User: Which surface of the target, a tail protein, does this nanobody cover?

Target: MEGEGIMAIEQIPLRAVPAQTVQVTLAGQPVTLYLRQLGGRQYLSASWAGQVLCDTVLMVNRSAILRVPYTGFIGDIAVNDTQGDEAPDYTGWGSRWQLLFNSEA

Starting nanobody: QLQLVESGGGLVQAGGSMRLSCAASGSISRYLMGWHRQAPGKQRELVAAILGNVINYDDSVKGRFTISRDNTKNTVYLQMNSLKVEDTAVYYCARKSIFGRGRDDYWGQGTQVTVSS

Structure prediction before any mutation:
């Protein structure tokens, strides 16, 4: 399959709950994600291959979350608000807000 | 500077179909491409968006509108079927960054769609 026909974008499946641990493989990389809501705001922690990719990072709309070029992890994660430009709330995971991975980021 | 040019708008009777095109002067493959619309006296609202295989529609257009892209032509399409008078608006194409450090968004000039009863 040609590369320009594949975007390397994946939606990370989330449940609409205040806190969750998600284990997903992103571009062949097994990642553990921990999401939790504090004070009406969602925070992300992520680990891969025994490394901390991020620890309790505030999730905002349309901003790369990991930004860890020195770890060897390929790609990044960002939130997309499908209805506006607001930070995610747990009740909207999988509907209003999507968590996206881009292996080319 | 990236340019987005919409085309395909015009007058159509209710129940009819229309296809909008948005030609970009640069690559669209890594970006969220979207169609927004603005009716007179209303705020611009998202209609449909596509990033890779991830597609979103506003509830008012689900089942009637289809967004698609051709990355080799740097073009995004909006196929609008079963058009209603309420779909009358200026339709804008947008290219939005999702994974950037800042906002790198571009908008087209808009194309008028008028649905008559």
């Amino acid at each position: 399959m040609e590369g320009e026909g594949i975007m390397a974008i994946e939606q990370i499946p989330l449940r609409a709950v205040p806190a969750q641990t998600v284990q997903v493989t992103l571009a062949g990389q097994p990642v553990t994600l921990y999401l939790r809501q504090l004070g009406g705001r969602q925070y992300l922690s992520a680990s891969w291959a025994g490394q901390v990719l991020c620890d309790t990072v505030l999730m905002v709309n349309r901003s790369a979350i990991l930004r860890v070029p020195y770890t060897g992890f390929i790609g990044d994660i960002a939130v997309n608000d499908t209805q506006g430009d607001e930070a995610p709330d747990y009740t909207g995971w999988g509907s209003r807000w999507q968590l996206l991975f881009n292996s080319e980021a | 500077q990236l340019q987005l040019v919409e085309s395909g708008g015009g007058l159509v009777q209710a129940g009819g179909s229309m296809r909008l095109s948005c030609a970009a002067s640069g690559s669209i493959s890594r970006y969220l491409m979207g169609w927004h619309r603005q009716a007179p006296g209303k705020q611009r609202e998202l209609v449909a968006a596509i990033l890779g295989n991830v597609i979103n529609y506003d509830d008012s257009v689900k089942g009637r509108f289809t967004i698609s892209r051709d990355n080799t032509k740097n073009t995004v399409y909006l196929q609008m079927n079963s058009l209603k008078v309420e779909d009358t608006a200026v339709y804008y194409c947008a290219r939005k960054s999702i994974f950037g450090r800042g906002r790198d968004d571009y908008w087209g000039q808009g194309t008028q769609v008028t649905v008559s009863s």

Expert: It covers several strands and their adjoining loops. The target offers nonpolar side chains at Ile9, Ala78 and Leu100, and charges at Arg62, Asp85 and Glu104. The nanobody's CDR3 loop makes most of the contacts, joined by CDR1, CDR2 and the framework. All structures and binding effects here are calculated, and only experiments could confirm them.

User: Each step is compared with the parent sequence, the best design so far. What does R30K/N56H do?

Expert: In CDR1, Arg30 forms a salt bridge with target Glu104; in CDR2, Asn56 rests against target Thr82. Predicted affinity increases, and both substitutions are kept. Lys30 only grazes Glu104, His56 stays on Thr82, and binder Arg103 gains a hydrogen bond to the backbone of target Arg62. Neither substitution can be credited separately here.

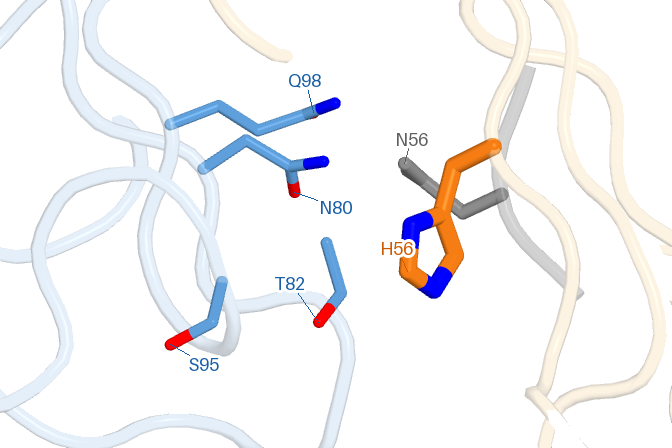
N56H is shown near target Asn80 and Thr82, with the old side chain gray, the new one orange and target residues blue. Throughout, dashed lines are the polar contacts of just the one model drawn; the text goes by what most predictions agree on, which may be fewer bonds.

User: What about N53D/F99G?

Expert: Asn53 in CDR2 brushes target Ile6, while Phe99 in CDR3 nestles among target Asp76, Ile77, Ala78, Leu100, Phe101, Asn102 and Ala105. The modelled interaction gets far weaker, with no reliable binding arrangement. Glycine probably leaves that largely nonpolar pocket empty, though Asp53 may contribute.

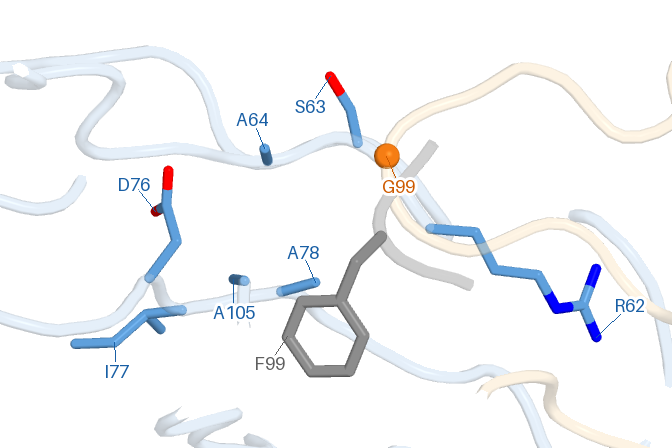
F99G is shown with target Asp76, Ile77, Ala78 and Ala105.

User: And K96E/I98F?

Expert: In CDR3, Lys96 lies against target Arg62 despite their like charges, and Ile98 touches target Arg62 and Asn80. Predicted affinity is much lower. The nanobody cannot be placed with confidence, so contacts cannot explain the loss. Offering Arg62 an opposite charge does not help in this combination.

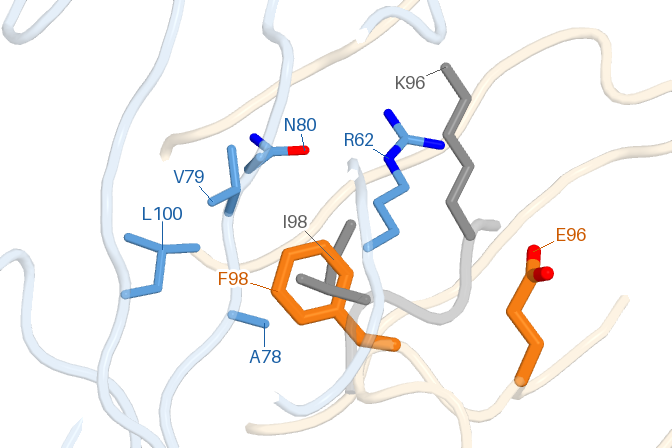
K96E/I98F is shown with target Arg62 and Asn80.

User: How does L51F/N53S fare?

Expert: In CDR2, Leu51 contacts target Ile9, and Asn53 skims target Ile6. The modelled interaction gets stronger, making this the parent sequence. Phe51 reaches both Ile9 and Leu100 on the target, Ser53 grazes Ile9, and binder Lys30 settles on target Met7, while binder Lys96 eases off target Arg62. The larger ring plausibly bridges two hydrophobic side chains, although this step does not isolate it.

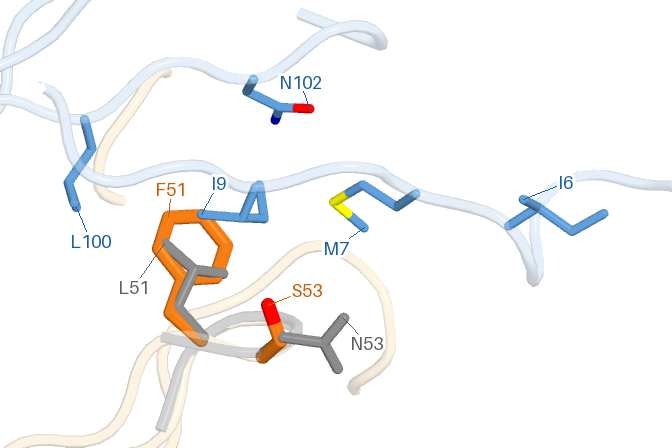
L51F/N53S is shown with target Ile6, Ile9 and Leu100.

User: What happens with F51L/H56N?

Expert: Phe51 spans target Ile9 and Leu100, and His56 sits on target Thr82. Predicted affinity decreases sharply. Leu51 reaches only Ile9, while Asn56 still meets Thr82. Binder Lys30 and Val54 also lose their contacts with target Met7 and Ile9, respectively, suggesting that this whole hydrophobic edge loosens.

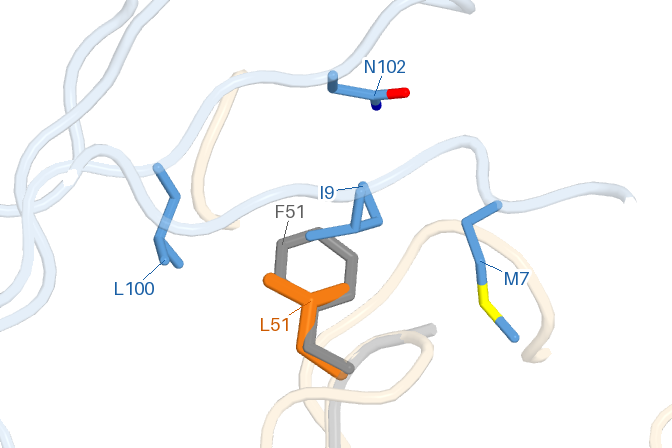
F51L is shown with target Met7, Ile9 and Leu100.

User: What does H56Q/F99R do?

Expert: His56 touches target Thr82, and Phe99 fills the pocket around target Ala78. Predicted affinity is far lower, and no dependable pose emerges. Burying a charge in that pocket is probably costly, but the effect of Gln56 cannot be separated out.

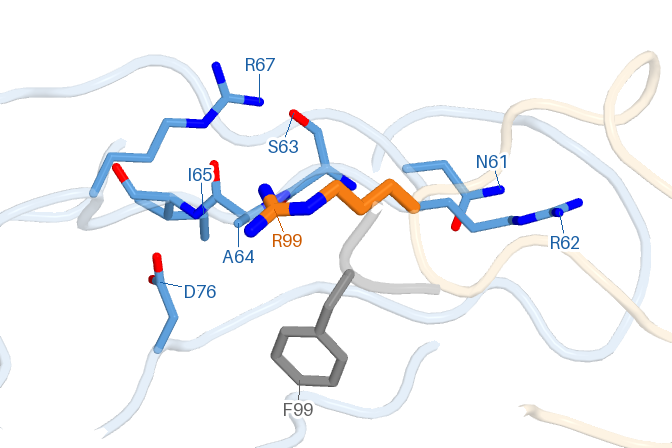
F99R, overlaid on the earlier design's pose, is shown with target Arg62, Ala64, Arg67 and Asp76.

User: And F51L by itself?

Expert: Phe51 lies across target Ile9 and Leu100. With leucine, the modelled interaction gets weaker. The Leu100 contact disappears, although binder Lys96 returns to target Arg62. This isolates a benefit of phenylalanine, probably its reach. The loss is smaller than with F51L/H56N, which suggests that His56 also helps.

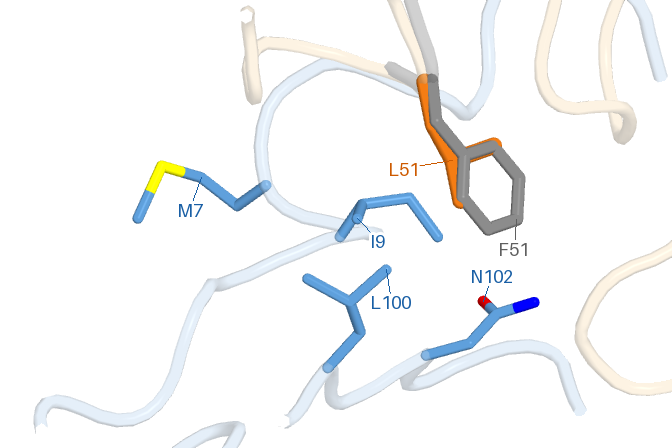
F51L is shown beside target Ile9 and Leu100.

User: What about F51L/I98F?

Expert: Phe51 covers target Ile9 and Leu100, and Ile98 leans on target Arg62. Predicted affinity decreases greatly, leaving no trustworthy arrangement. Since F51L alone costs less, Phe98 seems to add harm, perhaps because its ring is too bulky beside the target loop.

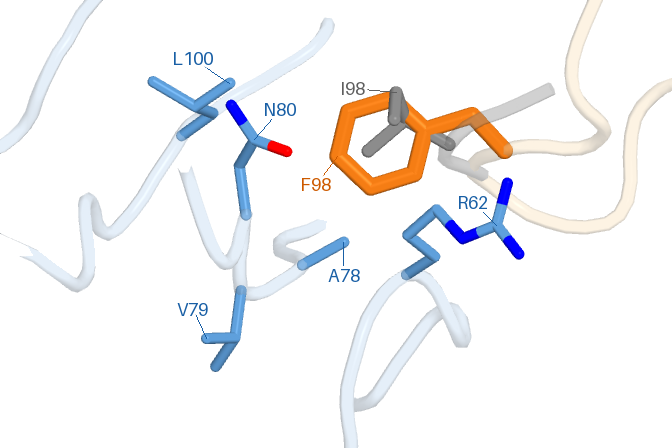
I98F is shown with target Arg62, Val79 and Asn80.

User: How does K30G/F51L compare?

Expert: Lys30 rests on target Met7, and Phe51 on target Ile9 and Leu100. Predicted affinity is lower. Gly30 makes no lasting contact, Leu51 misses Leu100, and binder Lys96 again meets target Arg62. The outcome resembles F51L alone, so the Lys30 side chain appears to contribute little.

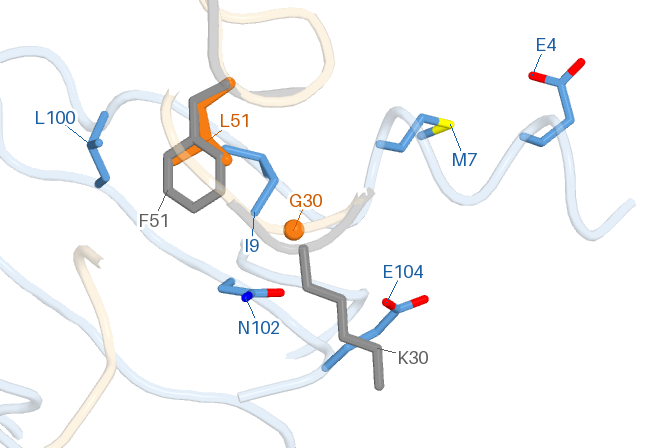
K30G/F51L is shown with target Met7, Ile9, Leu100 and Glu104.

User: What follows from F51H/G52S?

Expert: Phe51 contacts target Ile9 and Leu100, while neighbouring Gly52 just reaches Ile9. The modelled interaction becomes much weaker, and the nanobody's placement is uncertain. A polar ring may suit this hydrophobic patch poorly, or serine may disturb the CDR2 turn.

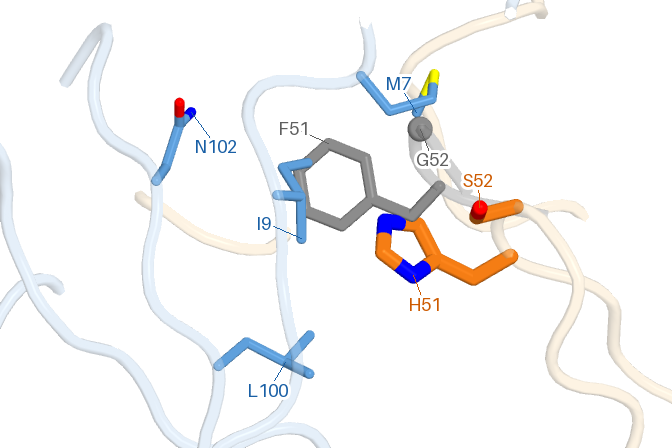
F51H/G52S is shown with target Met7, Ile9 and Leu100.

User: And L32Q/F99I?

Expert: Leu32 in CDR1 lightly touches target Asn80, and Phe99 occupies its pocket. Predicted affinity decreases steeply. Gln32 gains a hydrogen bond to Asn80, but Ile99 loses target Asp76, Ile77 and Ala105. Binder Lys30 also leaves target Met7, and binder Lys96 nears the like charge of target Arg62. An underfilled pocket probably outweighs the new bond.

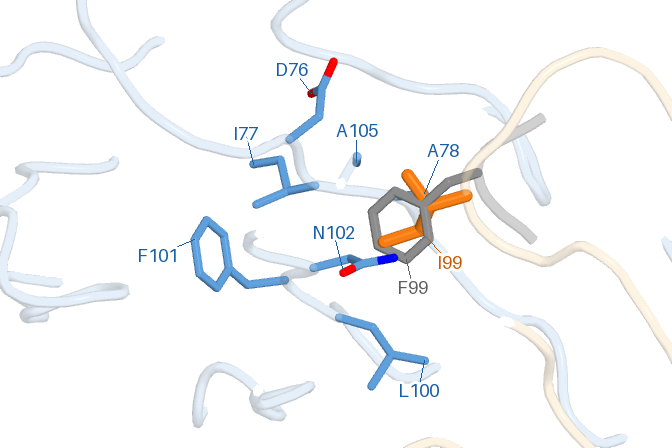
F99I is shown with target Asp76, Ala78, Leu100 and Ala105.

User: What does I98F/F99G do?

Expert: Ile98 lies on target Arg62, and Phe99 sits by target Ala78 and Leu100. Predicted affinity is much lower, without a credible pose. A ring placed one position earlier apparently cannot replace the one removed from the pocket.

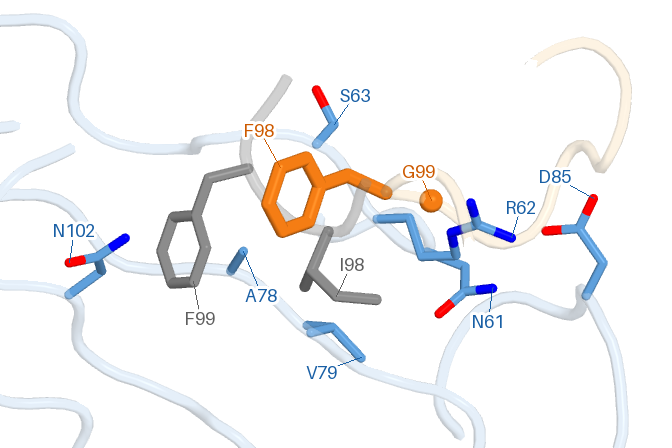
I98F/F99G, overlaid on the earlier design's pose, is shown with target Arg62, Ala78 and Asn102.

User: What about S97D?

Expert: Ser97 in CDR3 makes a backbone hydrogen bond to target Arg62. Predicted affinity is higher, and Asp97 joins the parent sequence. That bond persists, binder Ile98 regains a backbone bond with target Ser63 seen in the starting design, and binder Phe99 now touches target Ala64 and bonds to its backbone. A negative charge near Arg62 may steady this backbone pairing, though no salt bridge from Asp97 appears.

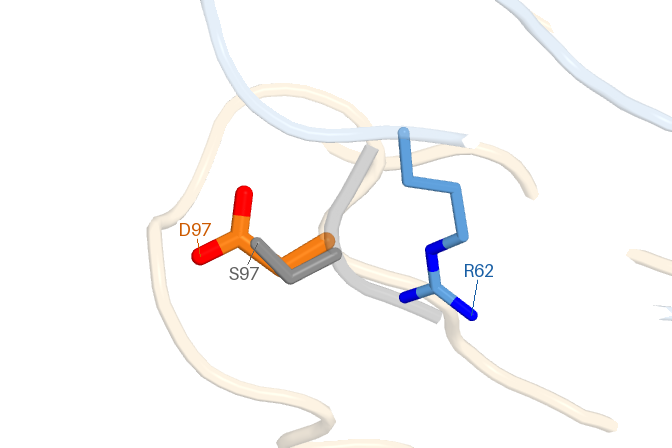
S97D is shown with target Arg62.

User: How does F99W fare?

Expert: Phe99 fills the pocket and pairs with the backbone of target Ala64. The modelled interaction gets far weaker. Trp99 touches the same residues but loses that bond, and binder Ile98 and Gly100 lose theirs to target Ser63. Binder Lys30 trades target Met7 for a salt bridge with Glu104. The bigger ring probably pries the backbones apart.

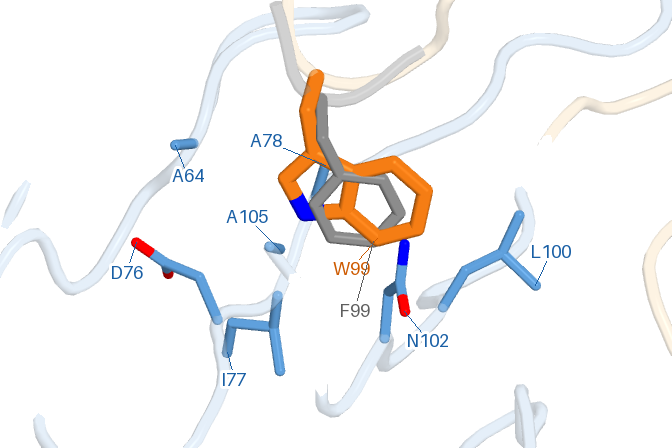
F99W is shown with target Ala64, Ala78 and Leu100.

User: And F51L/K96L?

Expert: Phe51 bridges target Ile9 and Leu100, whereas Lys96 hardly meets target Arg62. There is a large decrease in predicted affinity. Leu51 loses Leu100, and Leu96 remains marginal. Binder Lys30 and Phe99 slip off target Met7 and Ala64, and binder Gly100 loses its bond to target Ser63. F51L alone costs less in the previous parent sequence, so Lys96 may support the shape of CDR3.

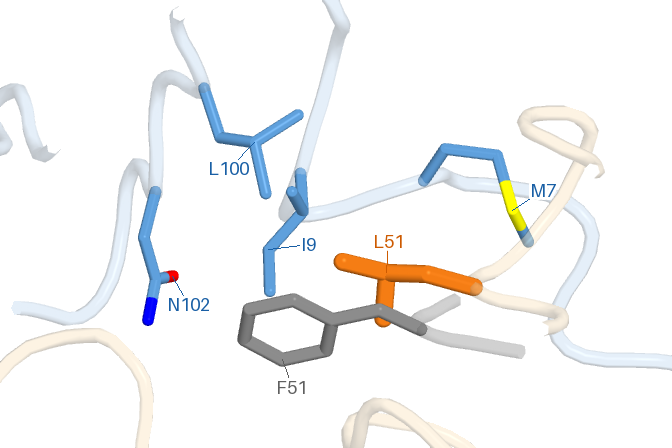
F51L is shown with target Ile9, Leu100 and Asn102.

User: What happens with Y31N/I98V?

Expert: Tyr31 in CDR1 grazes target Met7; Ile98 contacts target Arg62 and Asn80 and pairs with the backbone of Ser63. Predicted affinity is far lower. Asn31 has no stable contact, and Val98 retains only Asn80. Binder Phe99 loses target Ala64, and binder Lys30 swaps target Met7 for a salt bridge with Glu104. Valine may be too short to brace the loop, though Asn31 could share the blame.

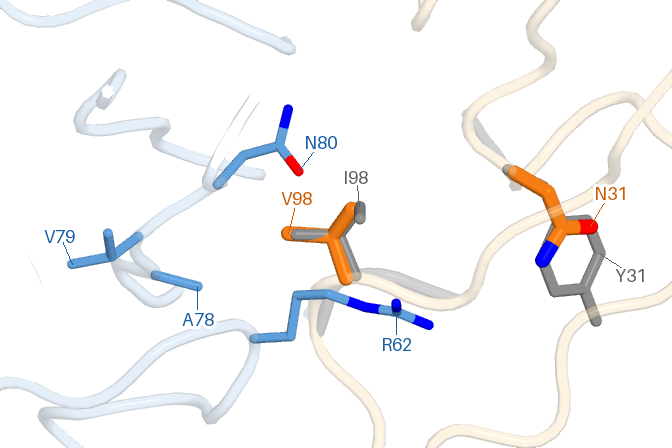
Y31N/I98V is shown with target Arg62 and Asn80.

User: What does F99Y/R103L do?

Expert: Phe99 sits in the pocket. Arg103, also in CDR3, lies against target Arg62, bonds to the backbone of target Asn61 and forms a salt bridge with target Asp85. The modelled interaction gets much weaker, with no reliable placement. Leucine cannot make those polar links, and tyrosine's hydroxyl may fit poorly; either could be responsible.

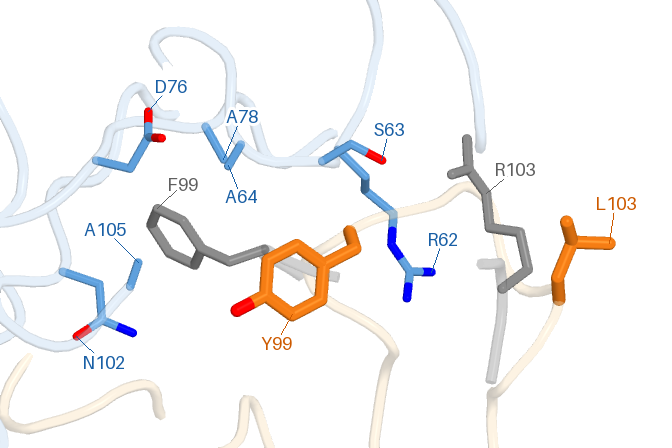
F99Y/R103L, overlaid on the earlier design's pose, is shown with target Arg62, Asp76 and Ala78.

User: And R101S?

Expert: Arg101 in CDR3 sits near the like charge of target Arg67. Predicted affinity is essentially unchanged, so the parent sequence stays. Ser101 just brushes target Ser63. The apparent repulsion probably costs little.

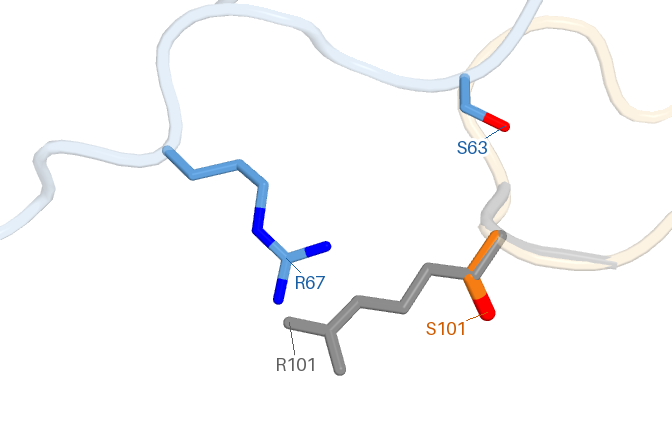
R101S is shown with target Ser63 and Arg67.

User: Which design is best overall, and what does this target want from a binder?

Expert: The best carries R30K/L51F/N53S/N56H/S97D, with a confidently modelled interface and far higher predicted affinity than the start.

Final nanobody: QLQLVESGGGLVQAGGSMRLSCAASGSISKYLMGWHRQAPGKQRELVAAIFGSVIHYDDSVKGRFTISRDNTKNTVYLQMNSLKVEDTAVYYCARKDIFGRGRDDYWGQGTQVTVSS

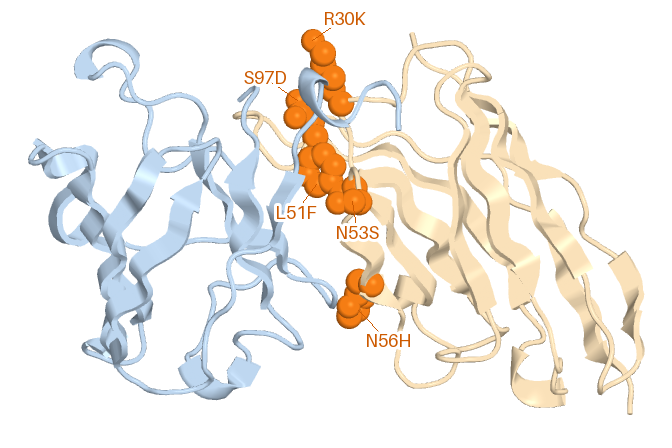
The whole complex shows the target in pale blue and the binder in pale orange, with side chains that differ from the start as orange spheres.

The predictions favor phenylalanine at binder position 99, in the pocket around target Ala78 and Leu100. Tryptophan seems too large, and every smaller or more polar replacement fares poorly, though always alongside another substitution. They also favor Asp97 and a medium, branched Ile98, with CDR3 pairing along the backbone of target Ser63 and Ala64.

In CDR2, they favor a nonpolar ring at position 51 spanning target Ile9 and Leu100, and probably histidine at 56 against target Thr82. The final model also has binder Val54 on target Ile9 to Gln11, framework Leu46 on Thr82, and salt bridges from binder Arg103 and Asp105 to target Asp85 and Arg62, respectively, although no step tests these alone.

Binder positions 30 and 101 look tolerant. The predictions argue against shrinking Phe51, putting a ring at 98, replacing Lys96 merely because it lies near a like charge, or adding bulk that breaks the backbone hydrogen bonds of CDR3.